A phenylalanine in a loop, accompanied by hydrophobic helix residues and an acidic pair, marked the binding site on the target, a nuclear transport factor 2 family protein from Cyanophyceae. The binder was a nanobody, numbered here sequentially rather than by an antibody scheme. All structures and effects on binding were computed, not measured.

Target sequence: MVPKDMLEHTTVSIEGVDNATVIRYMDDMNANDFDALIELFAPDGAMHPPFQKPIVGKEAILQFLQEDCKNLKVVPESGVEEPAEEGFEQFRVKGKVYSPWLNAWVNVAWRFSLNLEGKISLVAIEVIASPKELLKFVS

Starting nanobody: EVQLVESGGGVVQPGGSLRLSCVASRITFGLNFTAWYRQTPGNQRDWLATIIGEDLTFYADSVKGRFTVSRDNAKNTVYLQMNSLRPEDTALYYCRDIIRNYWGQGTLVTVSS

Predicted complex (target, then binder):
């Protein structure tokens, strides 16, 4: 148990989900503290960003975070715990992400699978948009 | 930094076919939201087709039924199959990664007798 003053303050609140790892993922992403963020992952954990191949392992995930996630803003709003395989917890969280490349907010869902130690085994991110909304980006 | 490279352009007769390819310079960087455009001199680039993931596809009316966009997951490559080519299809063809707004340098297609 870390001393109280060594805990980072969280700035996100997610209706329906109070899991510490999920909240820390969002806070570290918003702070661009990718060194802290990567420590939330299991050694063989994976990240599945929207519209990209899954990224497996902490070294590859850290490189992706540093190259592709700088200055993203995440605003998780609500979520639920989902049924999971024995030995895992699973959460689905909805909210928005600001993409500086698109210069736009997009609706997203995160699905977190956590192992028994509370580390991320998988986080998958899906963009929630209609075909018409997605086609606006091709202009 | 990721660069996109188109290939497969060339000279073809009317009614002919070509397949264009789009690859990213980094193999681990997926092309999961990719669009094809073309440009003639003095004009803006026209959107032609889009693929999202493996099989969610959209087409401009001008090419629907003649062009097919597809993805080979194993090769991390997006294709544009162009059939029933017409002289008005002559253009410089570009692929674009929509997420990060990366463009290729283009590949020239000439449809001529």
């Amino acid at each position: 148990m870390v001393p109280k003053d060594m805990l980072e303050h969280t700035t996100v609140s997610i209706e329906g989900v109070d899991n510490a790892t999920v909240i820390r993922y969002m806070d570290d992403m918003n702070a661009n503290d990718f060194d802290a963020l990567i420590e939330l992952f299991a050694p063989d954990g994976a990240m599945h960003p929207p519209f990209q191949k899954p990224i497996v392992g902490k070294e590859a995930i850290l490189q992706f975070l540093q190259e592709d996630c700088k200055n993203l803003k995440v605003v998780p709003e609500s979520g639920v715990e989902e049924p999971a395989e024995e030995g895992f917890e699973q959460f689905r969280v909805k909210g928005k992400v600001y993409s500086p490349w698109l210069n736009a907010w997009v609706n997203v869902a995160w699905r977190f699978s956590l192992n028994l130690e509370g580390k991320i085994s998988l986080v998958a991110i899906e963009v929630i948009a209609s075909p018409k909304e997605l086609l606006k980006f091709v202009s | 930094e990721v660069q996109l490279v188109e290939s497969g352009g060339g000279v073809v007769q009317p009614g002919g076919s070509l397949r264009l390819s789009c690859v990213a310079s980094r193999i681990t960087f997926g092309l999961n939201f990719t669009a094809w455009y073309r440009q003639t001199p003095g004009n803006q680039r026209d959107w032609l087709a889009t693929i999202i993931g493996e099989d969610l596809t959209f087409y401009a009316d001008s090419v629907k039924g003649r062009f097919t966009v597809s993805r080979d997951n194993a090769k991390n490559t997006v294709y544009l199959q162009m059939n029933s080519l017409r002289p008005e299809d002559t253009a410089l063809y570009y692929c674009r990664d929509i997420i990060r707004n990366y463009w290729g340098q283009g590949t020239l297609v000439t449809v001529s007798s």

## Mutant 1: position 32

N to P at position 32, in CDR1, improved predicted binding over the starting design. Proline gave up a hydrogen bond to the backbone of target F51 but still lay against F51 and Q52, and its ring may have steadied the binder's loop. Binder F29 and F33 gained contacts with target I55 and V138, respectively, while binder R100 left target W101. This mutant became the working design.

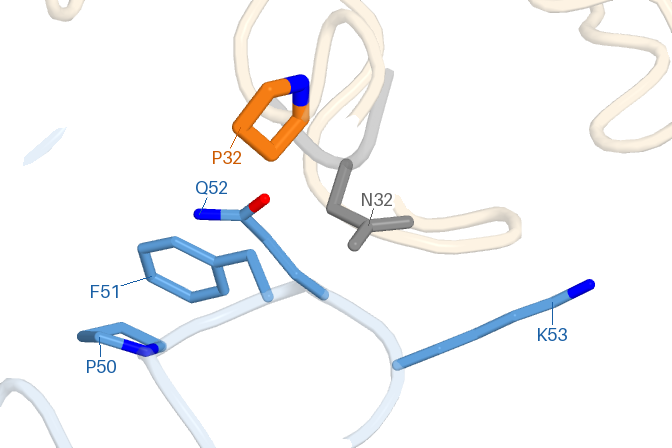
N to P at position 32, with the old side chain gray, the new one orange, and target residues including F51 and Q52 blue. These views use one predicted model apiece and draw its polar contacts as dashes; the discussion ignores those that don't recur across predictions.

## Mutant 2: position 52

The mutant with I to Y at position 52 showed greatly reduced predicted binding. This CDR2 isoleucine had rested against target F51 and L134. Tyrosine may have been too bulky, but no reliable complex emerged to confirm that.

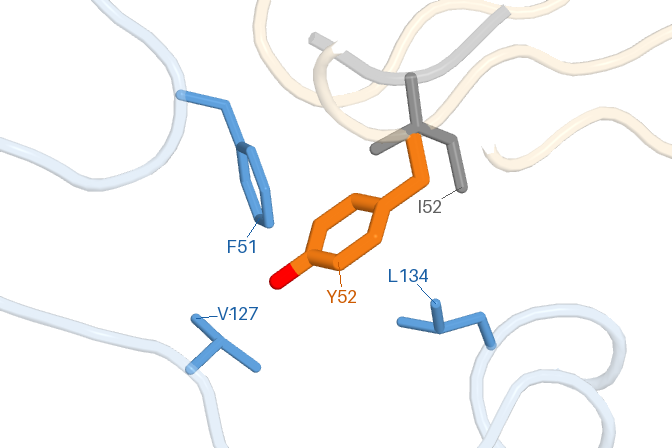
I to Y at position 52, with target F51, V127 and L134.

## Mutant 3: position 50

Put simply, T to D at position 50 loosened the modelled grip. The CDR2 threonine had contacted target V138, whereas aspartate hydrogen-bonded to target H48 in a different binding orientation. A charge probably suited the hydrophobic valine poorly.

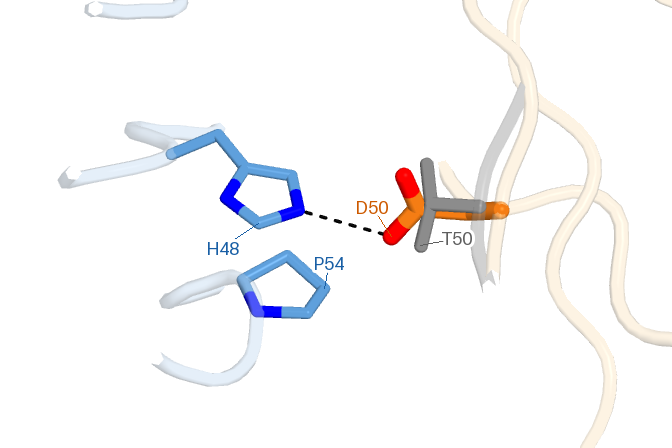
T to D at position 50, with the old binder laid onto the new pose beside target H48 and P54.

## Mutant 4: positions 33 and 98

F to W at position 33 with I to V at position 98 brought a predicted affinity gain. In CDR1, the larger ring kept target L134, F137 and V138 and also reached F51, apparently bridging loop and helix. In CDR3, valine retained target V138 but lost F137. Binder T28 also gained a hydrogen bond to target Q63. Both swaps were carried forward, their separate contributions unknown.

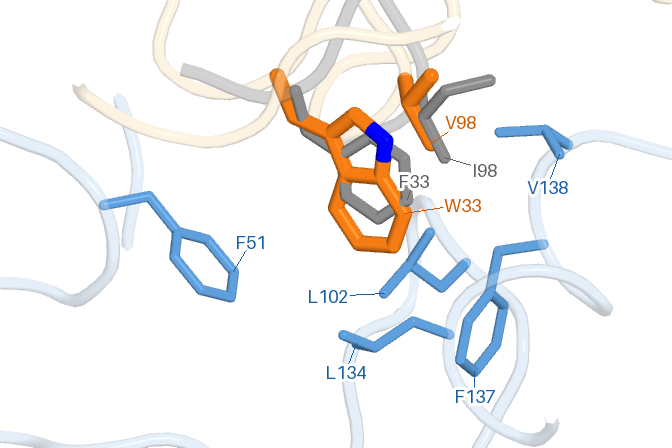
F to W at position 33 and I to V at position 98, with target F51, L134, F137 and V138.

## Mutant 5: positions 29 and 58

With F to K at position 29 and F to S at position 58, predicted binding deteriorated sharply versus the working design. The CDR1 lysine traded packing against target I55, Q63 and F64 for salt bridges to E67 and D68. The CDR2 serine kept target L135 but lost P131, and binder T28 lost its hydrogen bond. The new charge pairs apparently could not replace two aromatic rings.

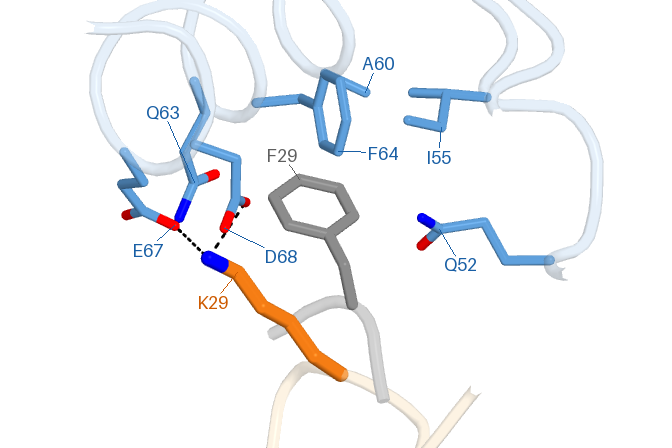
F to K at position 29, with target I55, F64, E67 and D68.

## Mutant 6: positions 29 and 52

The mutant with F to V at position 29 and I to L at position 52 showed reduced predicted binding. Valine, probably too short, made no lasting target contact, while leucine preserved those with target F51 and L134. Binder T28 and W33 lost target Q63 and F51, respectively. Either swap could have contributed.

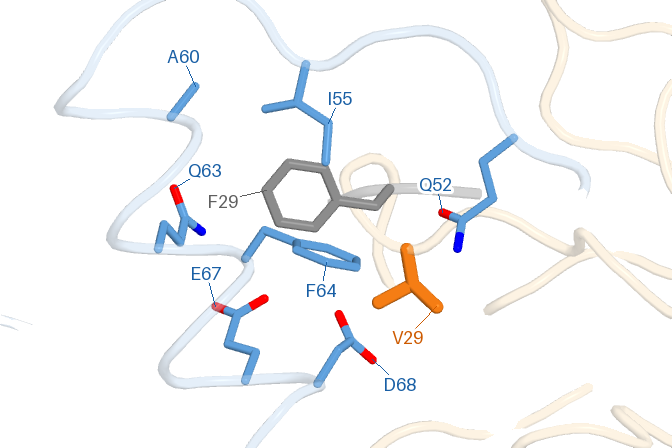
F to V at position 29, with target I55, Q63 and F64.

## Mutant 7: position 32

P to F at position 32 was predicted to make the binder stick less tightly. Phenylalanine still met target F51 and Q52, but binder T28 lost its hydrogen bond and binder W33 lost target V138. Proline may therefore have helped position its neighbours.

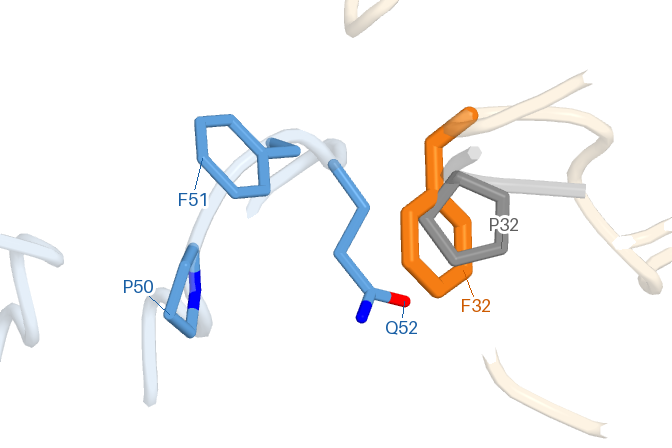
P to F at position 32, with target P50, F51 and Q52.

## Mutant 8: position 58

F to Q at position 58 gave a large predicted affinity loss. Glutamine stayed against target L135 but replaced packing on P131 with a hydrogen bond to its backbone. This nonpolar patch seemed to need a broad hydrophobic face more than a polar partner.

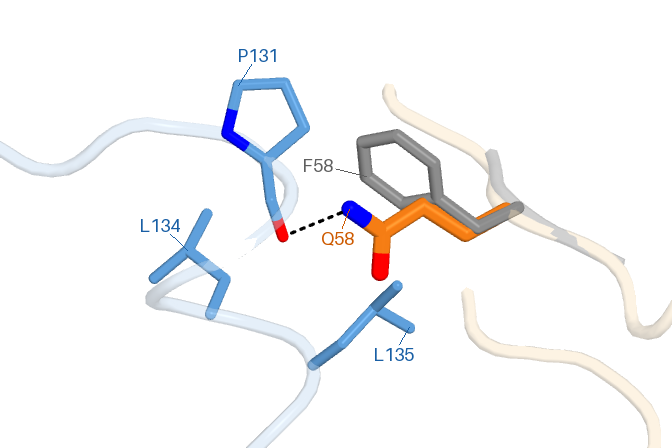
F to Q at position 58, with target P131, L134 and L135.

## Mutant 9: position 99

With I to V at position 99, predicted binding held roughly steady. Both CDR3 side chains only grazed target W101, so removing a carbon probably cost little. The swap was not retained.

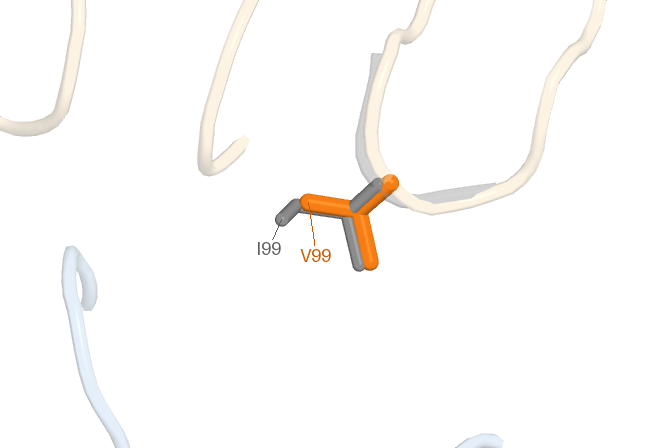
I to V at position 99, with no target residue close enough to draw.

## Mutant 10: positions 50 and 99

The mutant with T to W at position 50 and I to F at position 99 showed reduced predicted binding. Both positions had made only marginal contact. Tryptophan now covered target L134, L135, F137 and V138, and phenylalanine reached target W101 and L102. However, binder W33 lost target F137 and V138, and binder I52 lost target L134, suggesting that added bulk displaced existing packing.

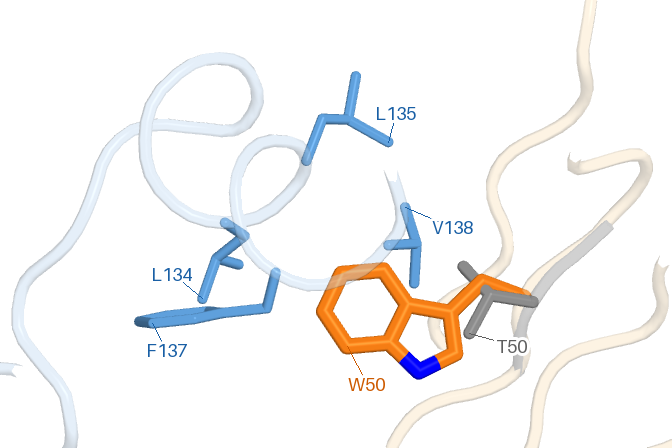
T to W at position 50, with target L134, L135, F137 and V138.

## Mutant 11: position 32

P to I at position 32 made the modelled binder hold less tightly. Isoleucine kept target F51 and Q52, but binder W33 slipped off F51. Again, proline's shape seemed to matter more than hydrophobicity alone.

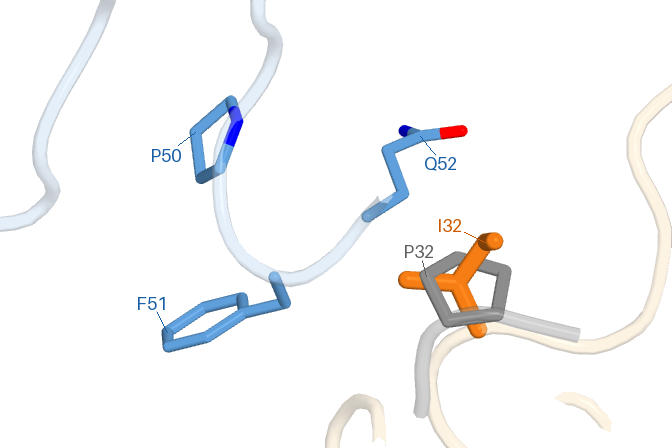
P to I at position 32, with target P50, F51 and Q52.

## Mutant 12: position 100

R to W at position 100 yielded a predicted affinity gain. The CDR3 arginine had formed a salt bridge with target D68. Tryptophan instead nestled against target F64, D68 and W101 and hydrogen-bonded to the D68 backbone, plausibly a better match for aromatic surroundings. Binder R26 picked up salt bridges to target E67 and D68, although binder T28 lost its hydrogen bond and binder F29 lost target I55 and Q63. The swap joined the working design.

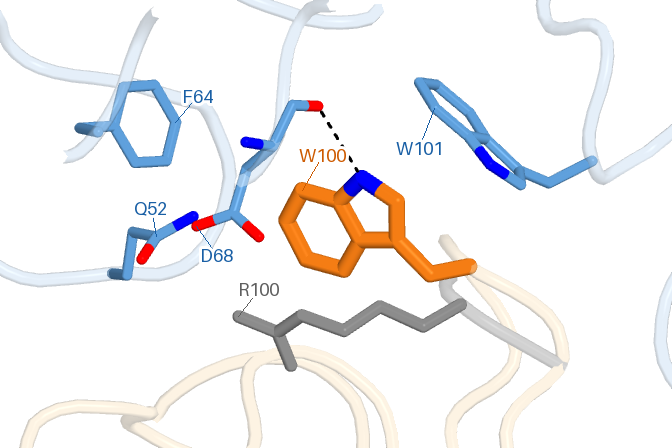
R to W at position 100, with target F64, D68 and W101.

## Mutant 13: positions 100 and 101

With W to R at position 100 and N to L at position 101, predicted binding fell steeply, and no dependable complex was found. The reversal removed the tryptophan's packing, yet arginine had been tolerated in the previous working design, which implicated the leucine. Binder N101 had only brushed target W101, so contacts did not explain its role.

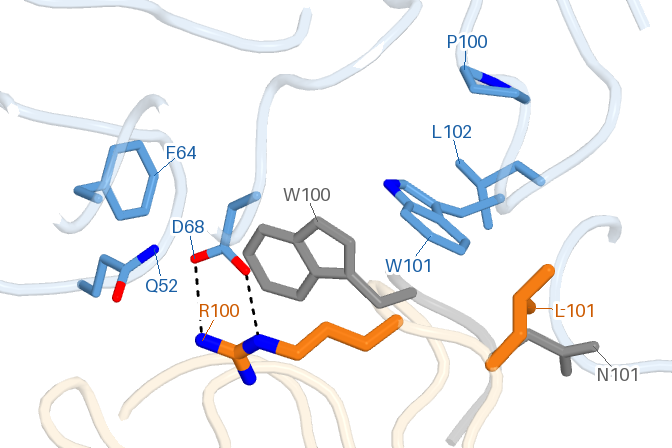
W to R at position 100 and N to L at position 101, with target F64, D68 and W101.

## Mutant 14: position 53

The mutant with G to Y at position 53 showed much weaker predicted binding and could not be placed reliably. The CDR2 glycine had scarcely met target F51. Tyrosine may have lacked room or distorted the binder's loop.

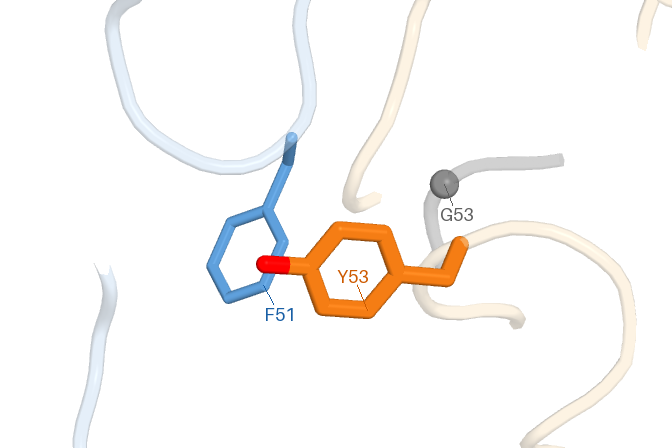
G to Y at position 53, with target F51.

## Mutant 15: positions 96 and 102

R to Y at position 96 with Y to R at position 102 was predicted to make the binder stick far less tightly, and left its placement uncertain. In CDR3, R96 had hydrogen-bonded to the backbone of target F137, while Y102 only skimmed target D68. Losing that bond was a plausible cause, though neither swap was tested alone.

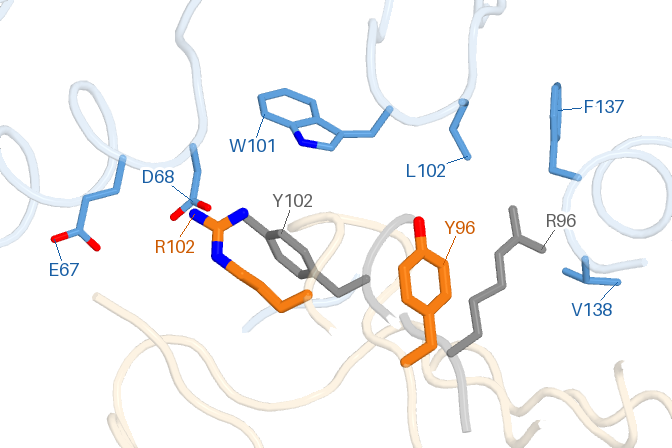
R to Y at position 96 and Y to R at position 102, with target D68, W101 and F137.

## Mutant 16: positions 53 and 102

G to D at position 53 with Y to F at position 102 produced a large predicted affinity loss, without a trustworthy complex. The original residues had made only glancing contact with target F51 and D68, respectively. The result fitted a need for glycine at position 53, without excluding a role for the tyrosine hydroxyl.

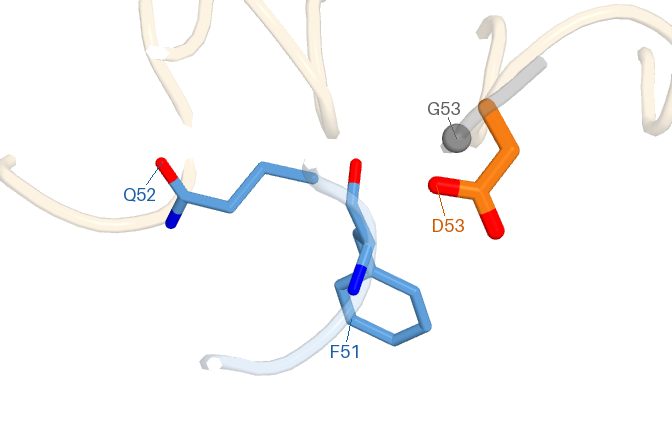
G to D at position 53, laid onto the earlier design's pose beside target F51 and Q52.

## Mutant 17: positions 26 and 35

With R to Y at position 26 and A to G at position 35, both in CDR1, predicted binding deteriorated severely, and no clear orientation emerged. Tyrosine removed the charge that had paired with target E67 and D68. Alanine had hardly reached target V138, but glycine may have loosened the fold. The effects could not be separated.

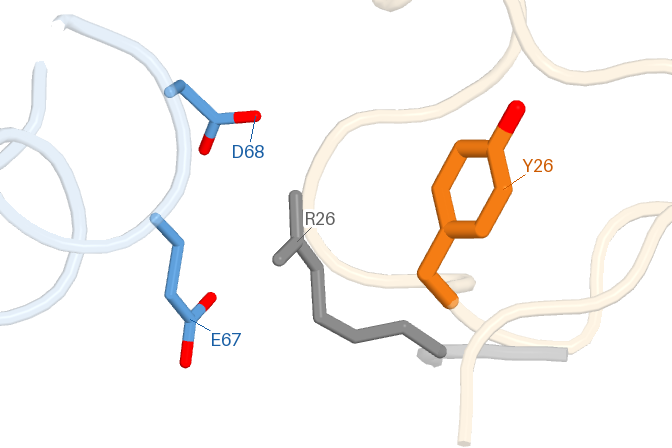
R to Y at position 26, with target E67 and D68.

## The final design

Mutant 12 was the best overall, with far better predicted binding than the start and a confidently modelled interface. It carried P32, W33, V98 and W100.

Final nanobody: EVQLVESGGGVVQPGGSLRLSCVASRITFGLPWTAWYRQTPGNQRDWLATIIGEDLTFYADSVKGRFTVSRDNAKNTVYLQMNSLRPEDTALYYCRDVIWNYWGQGTLVTVSS

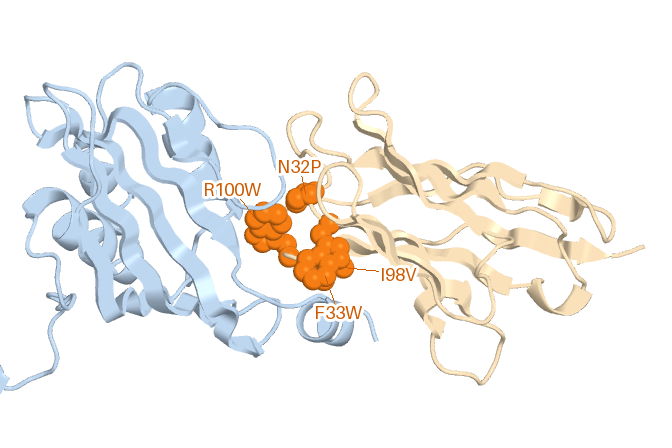
The final complex, with the target pale blue, the binder pale orange, and side chains that differ from the start as orange spheres.

The predictions favored hydrophobic cover for target F51 and the helix spanning P131 to V138. The binder supplied it through W33, tested together with V98, and through I52, F58 and the unvaried framework residues Y37 and W47. They also favored a rigid proline at binder position 32 and tryptophan at 100, facing target F64 and W101. Binder R26 paired with the target's acidic residues and binder R96 with its backbone, though neither was tested alone.

On the binder, the predictions argued against polar residues at 58, tyrosine at 52, negative charge at 50, leucine at 101 and replacing G53. Paired swaps that removed F29 or enlarged positions 50 and 99 also fared poorly, even when they added contacts.